Engineer: The target is a methylated-DNA-[protein]-cysteine S-methyltransferase DNA binding domain-containing protein from Acidilobus: MTQRAVEEMVYEAVKRIPRGKVTTYGAIAKALGISPRAVARALSKNPRPIEVPCHRVVMSNGRLGGYSFGGPEAKRRLLESEGVRFDKSGRVLKEHIIRDLSIDKNL

The starting design is an 85-residue minibinder: SNRRQGAYYIRLVEKYYRKVRRKVKRRIKKERNGLKLARLRKLRRLARAILRDVEKFKREKGGRASKKEVRDFRVYVNFLKFFAN

A model of the two together, with the target as the first chain:
Amino acid sequence: MTQRAVEEMVYEAVKRIPRGKVTTYGAIAKALGISPRAVARALSKNPRPIEVPCHRVVMSNGRLGGYSFGGPEAKRRLLESEGVRFDKSGRVLKEHIIRDLSIDKNL
Amino acid sequence: SNRRQGAYYIRLVEKYYRKVRRKVKRRIKKERNGLKLARLRKLRRLARAILRDVEKFKREKGGRASKKEVRDFRVYVNFLKFFAN
Repeated sequence: MTQRAVEEMVYEAVKRIPRGKVTTYGAIAKALGISPRAVARALSKNPRPIEVPCHRVVMSNGRLGGYSFGGPEAKRRLLESEGVRFDKSGRVLKEHIIRDLSIDKNL
Repeated sequence: SNRRQGAYYIRLVEKYYRKVRRKVKRRIKKERNGLKLARLRKLRRLARAILRDVEKFKREKGGRASKKEVRDFRVYVNFLKFFAN
């Protein structure tokens, strides 16, 4: 299986995350059966940030992680514009986080 | 064993490939939005590429999968299953 195939699988999964929600690197990793590091690497190489909304992927504890298109500050602003709210520690509130991608009918 | 696990996951790839193919065919027939249609066609191409990779493996390896190949087949199953439901 090629590295490009892994990247495309990750991008297709991320496209299903709706505006106003986020998922985690771990949730994608679990859904696809790959490591969270492989997910993060694929997202860092995302060539189409409008089509593939990699800003909607955060760490398991709700922290933002990186974002290739302007860093975590740009990622936060984009998520806020989509209605995502943060706690005082800068973590995405739990109600916005989808942790199980296998059963979400609206994805 | 890897040999039995390889055959098992290959059978699952074929099963979920057929489910994805049917779902995508139905959605493409009904879809009017150009961006959504392009995405469905990309998913169809990716699913076909997955099946071709499994078919190449069967021709070249005679069903004897390494641990890495078994892991790769599991990833294919998980991907197809994600879109089959």

How does it sit on the target?

Analyst: It has no reliable placement. All structures here are computed, and every effect on binding is a prediction, not a measurement. Each round edits the best design so far, the template, and is compared with it.

Engineer: What do F82K and F83Q do in the binder's third helix?

Analyst: Neither phenylalanine has a dependable contact to begin with. Predicted affinity is lower. The variant also lacks a settled position, so contacts cannot explain the drop.

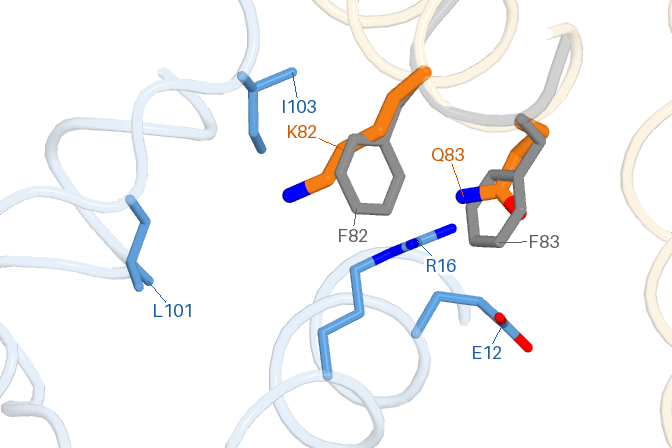
F82K and F83Q near target E12, R16, L101 and I103, with the old binder laid onto the new pose, old side chains gray, new ones orange and target residues blue. In every panel, a dashed line is a polar contact in that particular model; a bond that most other predictions lack is treated as absent in the text.

Engineer: What about K42R in helix 2 with D72I in helix 3?

Analyst: Again the old residues have no assignable partners. The pair lowers predicted affinity. One edit keeps a positive charge and the other removes a negative one, but the binder remains unplaced and the cause is unclear.

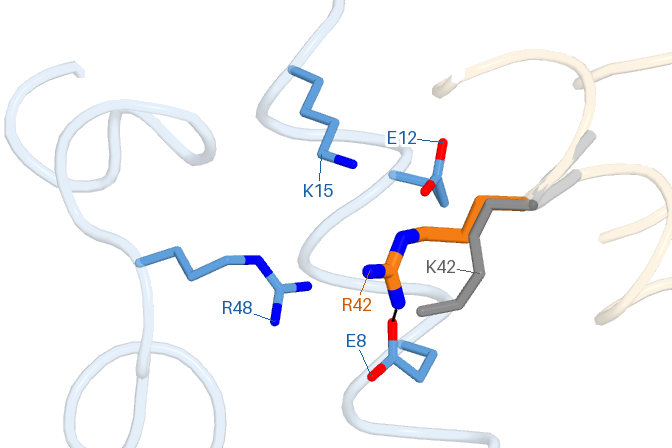
K42R near target E8, E12, K15 and R48.

Engineer: And R27L in helix 1 with R39S in helix 2?

Analyst: Neither arginine has a defined contact. Predicted affinity is much higher, and both edits enter the template. The binder now takes a definite position, with S39 hydrogen-bonding to target K15, while L27 makes no consistent target contact. Serine may relieve repulsion between arginine and that lysine, though the two edits cannot be separated.

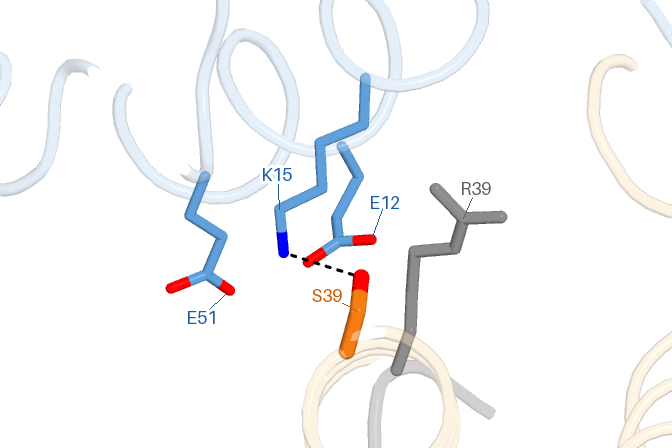
R39S near target E12, K15 and E51.

Engineer: How does that template respond to K42R with V75S?

Analyst: Binder K42 forms a salt bridge with target E51 near the like-charged R48, and V75 in helix 3 rests against target M1, M9 and I34. Predicted affinity comes out lower. R42 keeps the bridge and packs against target R48. S75 retains target M1 but trades M9 and I34 for hydrogen bonds to the L32 and G33 backbone. Binder S39 gains contact with target E51, while binder N78 loses its bond to the target L32 backbone. The new polar contacts probably fail to repay the lost hydrophobic packing.

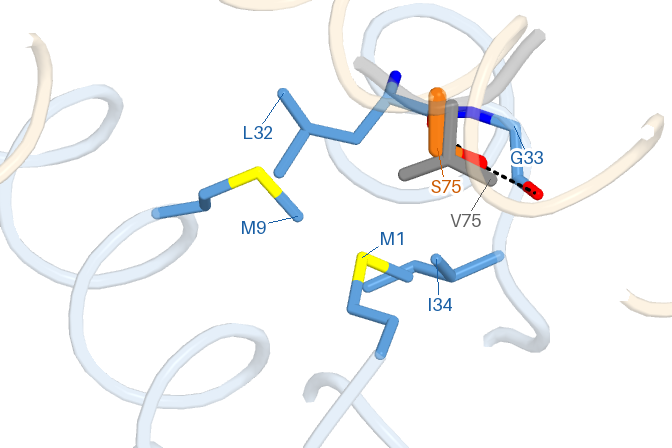
V75S near target M1, M9, L32, G33 and I34.

Engineer: What does F83I do alone?

Analyst: F83, near the end of helix 3, lies against target E12 and R16. With isoleucine, predicted affinity is far higher, and the edit is carried forward. I83 makes a backbone hydrogen bond to target R16. A smaller side chain may let the helix settle better beside these charged residues.

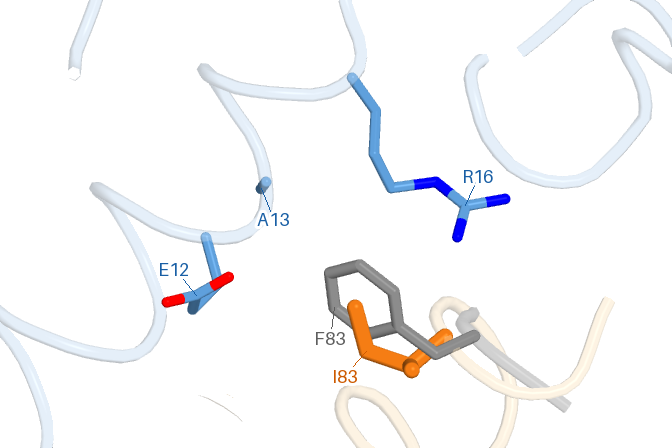
F83I near target E12, A13 and R16.

Engineer: And F79V, one helical turn earlier?

Analyst: F79 touches target M9, E12 and L32. Predicted affinity is far lower, and the binder loses its defined position. Valine is still hydrophobic but probably too short to cover the surface that the ring spans.

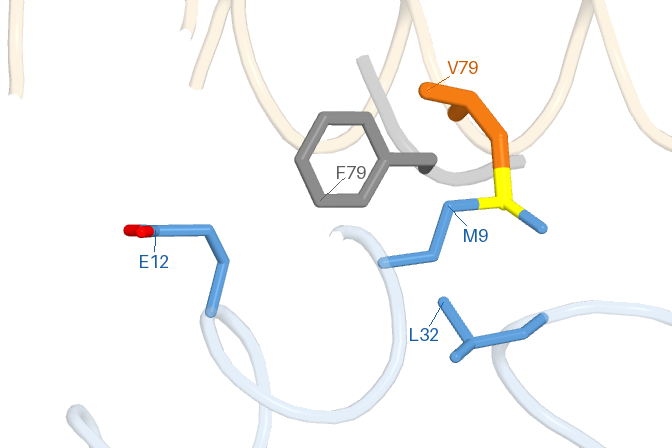
F79V near target M9, E12 and L32.

Engineer: What happens with V75N and F82L together?

Analyst: V75 sits against target M1, M9 and I34, and F82 against target A13, R16 and L101. The result is much lower predicted affinity, with no trustworthy placement. A polar amide may suit the valine's greasy patch poorly, but this round alone cannot assign the loss.

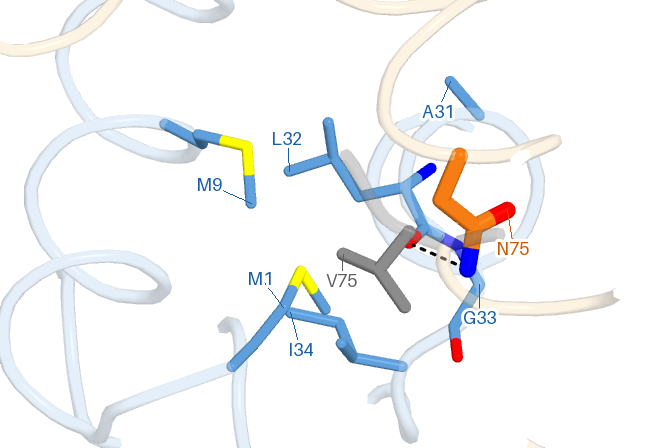
V75N near target M1, M9, L32 and I34.

Engineer: How about K23Q with F82A?

Analyst: K23 in helix 1 lies close to the like-charged target R16, which F82 touches along with target A13 and L101. Predicted affinity ends up much lower. The binder sits differently, with Q23 grazing target R77 and A82 against target L78. Losing most of the side chain at 82 plausibly outweighs any relief of repulsion.

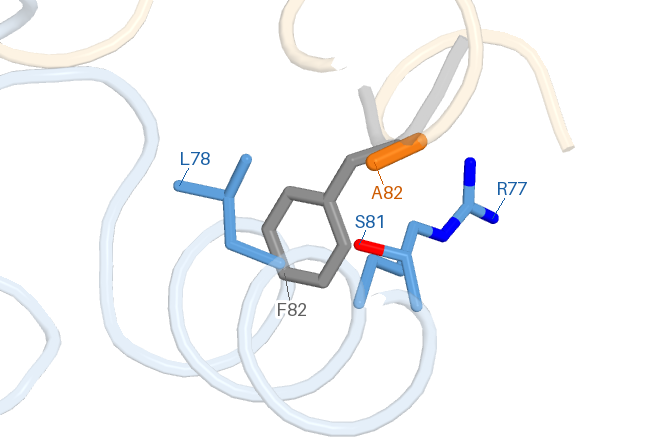
F82A near target R77, L78 and S81, with the old binder laid onto the new pose.

Engineer: What do L46N and V75M give?

Analyst: L46 in helix 2 leans on target E8 and M9, and V75 shares M9 while reaching target M1 and I34. They give far lower predicted affinity and no settled pose. Asparagine may weaken the cover over target M9, or methionine may fit badly.

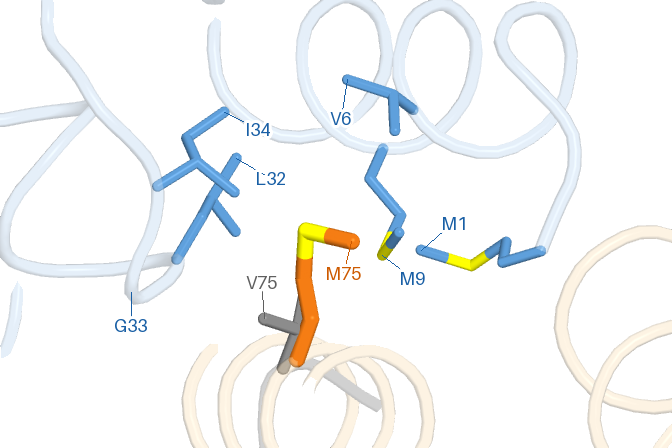
V75M near target M1, V6, M9 and I34.

Engineer: And L43Q with F82K?

Analyst: L43 in helix 2 rests on target E12, and F82 on target A13, R16 and L101. Predicted affinity is sharply lower, and the placement becomes uncertain. Both edits replace nonpolar packing groups, and lysine would bring a positive charge near target R16, so either could contribute.

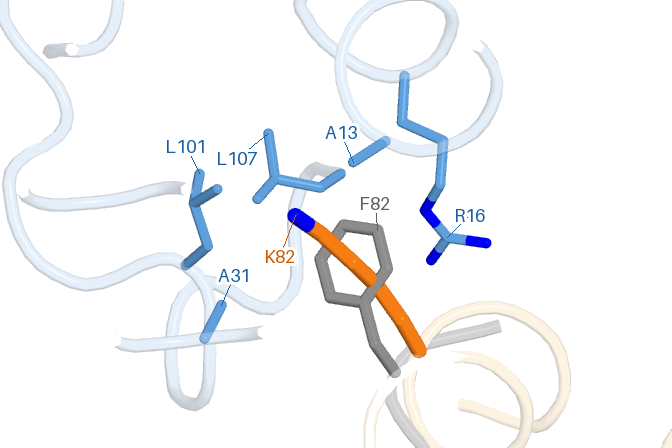
F82K near target A13, R16 and L101, with the variant laid onto the template's pose.

Engineer: What about the neighboring edits N78I and F79I?

Analyst: Binder N78 touches target L32 and hydrogen-bonds to its backbone, while F79 covers target M9, E12 and L32. This variant has much lower predicted affinity and cannot be placed reliably. Isoleucine has neither an amide for that bond nor a broad ring, so being hydrophobic is apparently not enough.

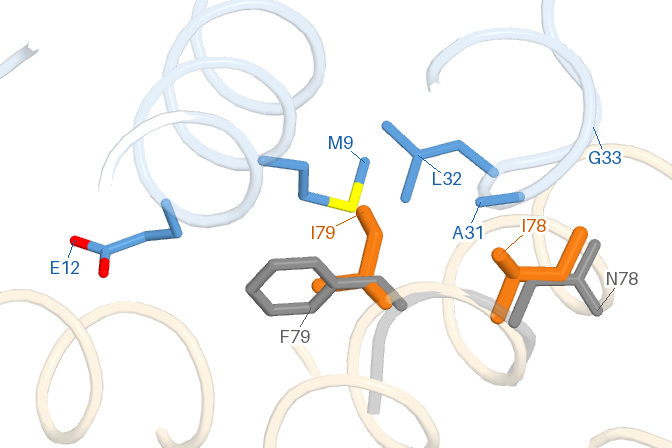
N78I and F79I near target M9, E12 and L32, with the variant laid onto the template's pose.

Engineer: How do L43H and L46R fare in helix 2?

Analyst: L43 contacts target E12, and L46 contacts target E8 and M9. Predicted affinity is far lower, with no clear pose. Arginine might look attractive near glutamates, but their side chains also have nonpolar stems. The leucines probably fit those stems and the methionine better.

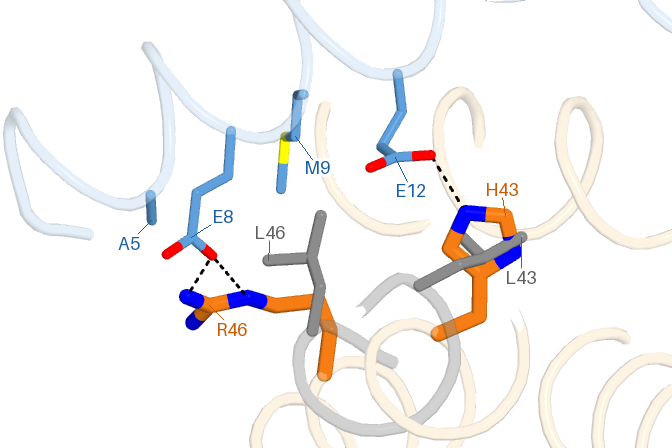
L43H and L46R near target A5, E8, M9 and E12.

Engineer: What follows from F79S with I83R?

Analyst: F79 spans target M9, E12 and L32, and I83 has its backbone bond to target R16. Much lower predicted affinity follows, and no dependable interface remains. Losing the ring could suffice, as F79V suggests, though arginine near target R16 may add repulsion.

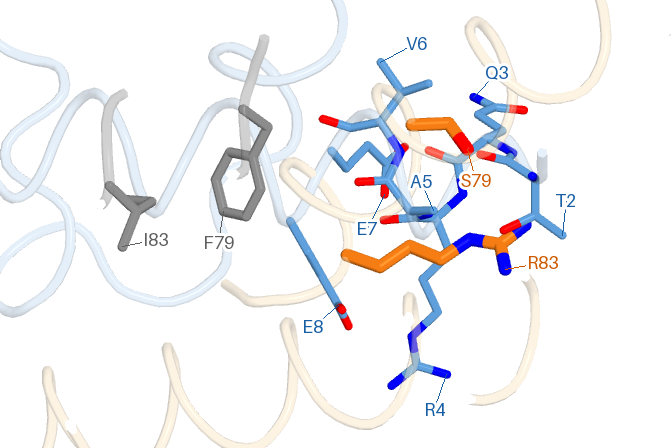
F79S and I83R with target residues T2 through E8, the variant laid onto the template's pose.

Engineer: And L43K with Y76R?

Analyst: L43 lies on target E12, and Y76 in helix 3 on target M1 and M9. The edits leave predicted affinity far lower and the binder's position unresolved. Two more positive charges probably substitute poorly for this packing, even with an acidic partner nearby.

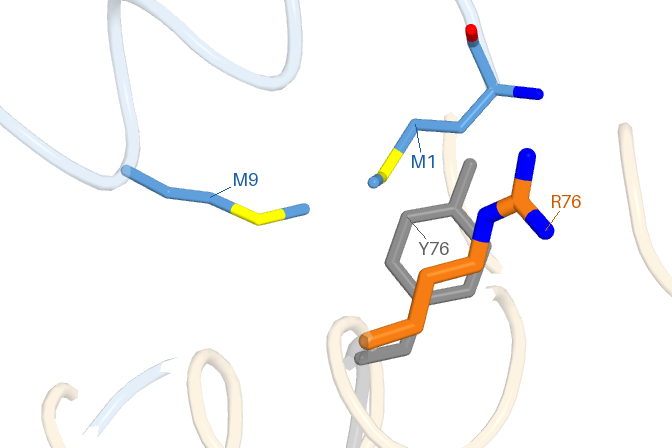
Y76R near target M1 and M9.

Engineer: What if L43F comes with F79Q?

Analyst: Both old residues touch target E12, and F79 also reaches target M9 and L32. Predicted affinity is much lower, without a convincing pose. A ring on helix 2 apparently cannot replace the one removed from helix 3, although the effect of L43F alone is unknown.

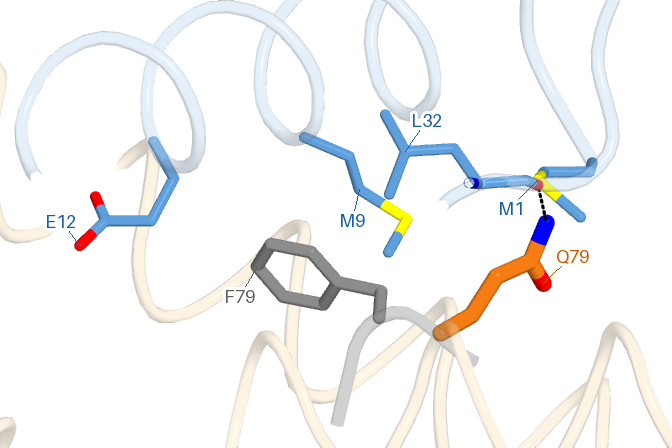
F79Q near target M1, M9, E12 and L32.

Engineer: How does V75M do when paired with F82L?

Analyst: V75 meets target M1, M9 and I34, and F82 meets target A13, R16 and L101. Predicted affinity is about the same, so the template stays. Both new residues keep those partners, and the backbone bond to target R16 passes from binder I83 to L82. Since V75N fares far worse alongside the same F82L, position 75 appears to need a nonpolar side chain. L46N also becomes the likelier cause of the loss in its pairing with V75M.

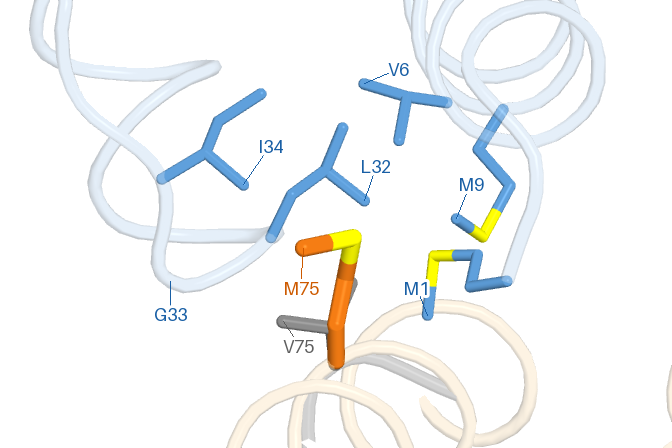
V75M near target M1, V6, M9 and I34.

Engineer: What about K42R with F82L?

Analyst: K42 touches and salt-bridges target E51 near target R48, while F82 rests on target A13, R16 and L101. Predicted affinity is higher, and both edits join the template. R42 keeps the bridge and packs against target R48, despite the nearby positive charges of that residue and target K15. L82 keeps the ring's partners and takes over the backbone bond to target R16 from I83. Binder S39 gains packing and a hydrogen bond with target E51. That fuller polar network may help, but neither edit appears alone, and K42R also occurs in two pairs with lower predicted affinity.

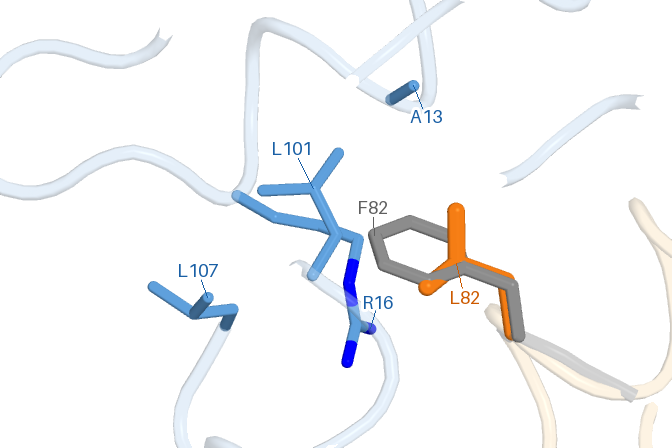
F82L near target A13, R16, L101 and L107.

Engineer: What do L46R and V75H do?

Analyst: L46 covers target E8 and M9, and V75 covers target M1, M9 and I34. They lower predicted affinity. R46 lies against target A5 and E8, while H75 touches target M1 and G33 and hydrogen-bonds to the L32 and G33 backbone. Both positions lose target M9, as does binder Y76, so uncovering that methionine is a likely cost.

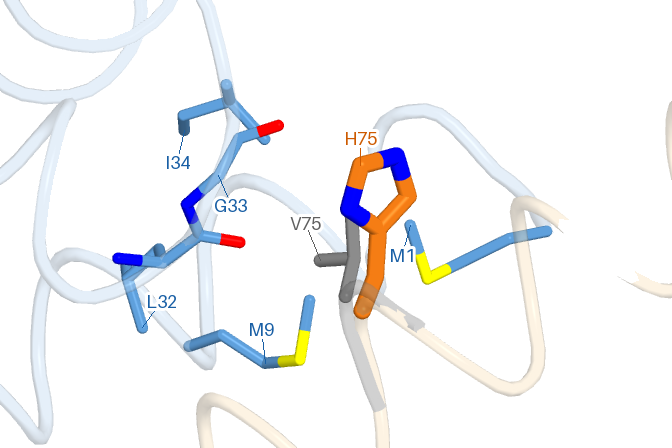
V75H near target M1, M9, L32, G33 and I34.

Engineer: And R42W with D72Y?

Analyst: R42 bridges to target E51 and leans on target R48, and D72 touches target M1. Here predicted affinity is lower. W42 instead packs against target E8 and hydrogen-bonds to it, Y72 stays on target M1, and binder S39 no longer packs against target E51. The lost salt bridge may be responsible, though the tyrosine could contribute.

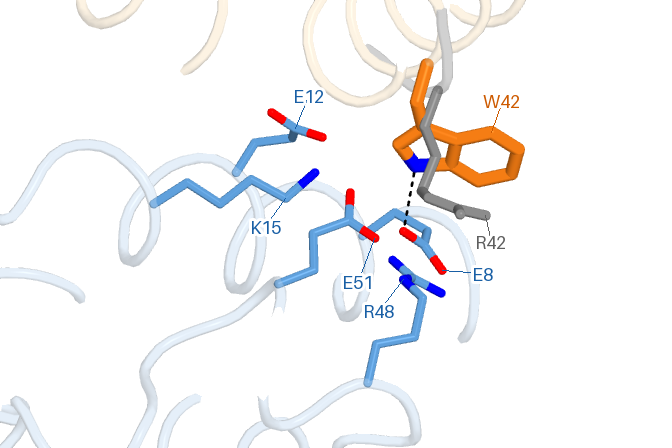
R42W near target E8, E12, K15, R48 and E51.

Engineer: Which design is best overall?

Analyst: The one carrying R27L, R39S, K42R, F82L and F83I. Its predicted affinity is far higher than the starting design's, and its interface is modeled with confidence. Its sequence is: SNRRQGAYYIRLVEKYYRKVRRKVKRLIKKERNGLKLASLRRLRRLARAILRDVEKFKREKGGRASKKEVRDFRVYVNFLKLIAN

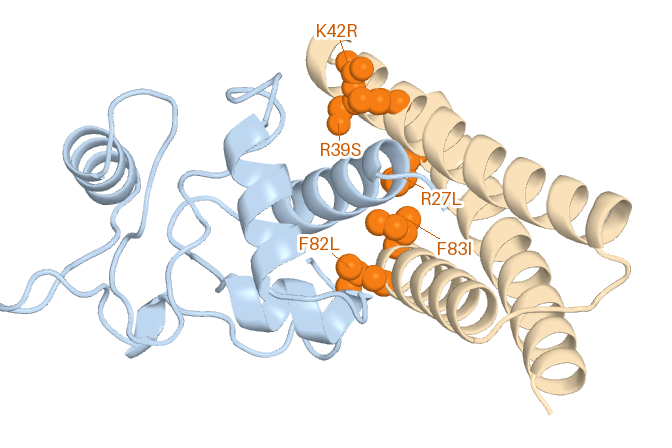
The whole final complex, with the target pale blue, the binder pale orange and side chains that differ from the start as orange spheres.

Engineer: So what does this target want from a binder?

Analyst: The predictions favor hydrophobic cover over target M1, M9, L32 and I34, mostly from helix 3. That means phenylalanine at binder position 79, where every replacement tried accompanies a large loss, and a nonpolar residue such as valine or methionine at 75. Position 82 suits leucine or phenylalanine against target A13, R16 and L101. Binder L43, L46 and Y76 extend the packing, and N78 bonds to the target L32 backbone, though the evidence for these four comes from paired edits. Isoleucine is favored over phenylalanine at 83, even though it keeps no steady contact in the final design.

At the polar edge, the predictions favor a small hydrogen-bonding residue at binder position 39, beside target K15 and E51, and a positive side chain at 42 that reaches target E51. They disfavor small side chains at 79 or 82, polar or charged replacements at the nonpolar packing positions, and giving up contact with target M9 in exchange for hydrogen bonds.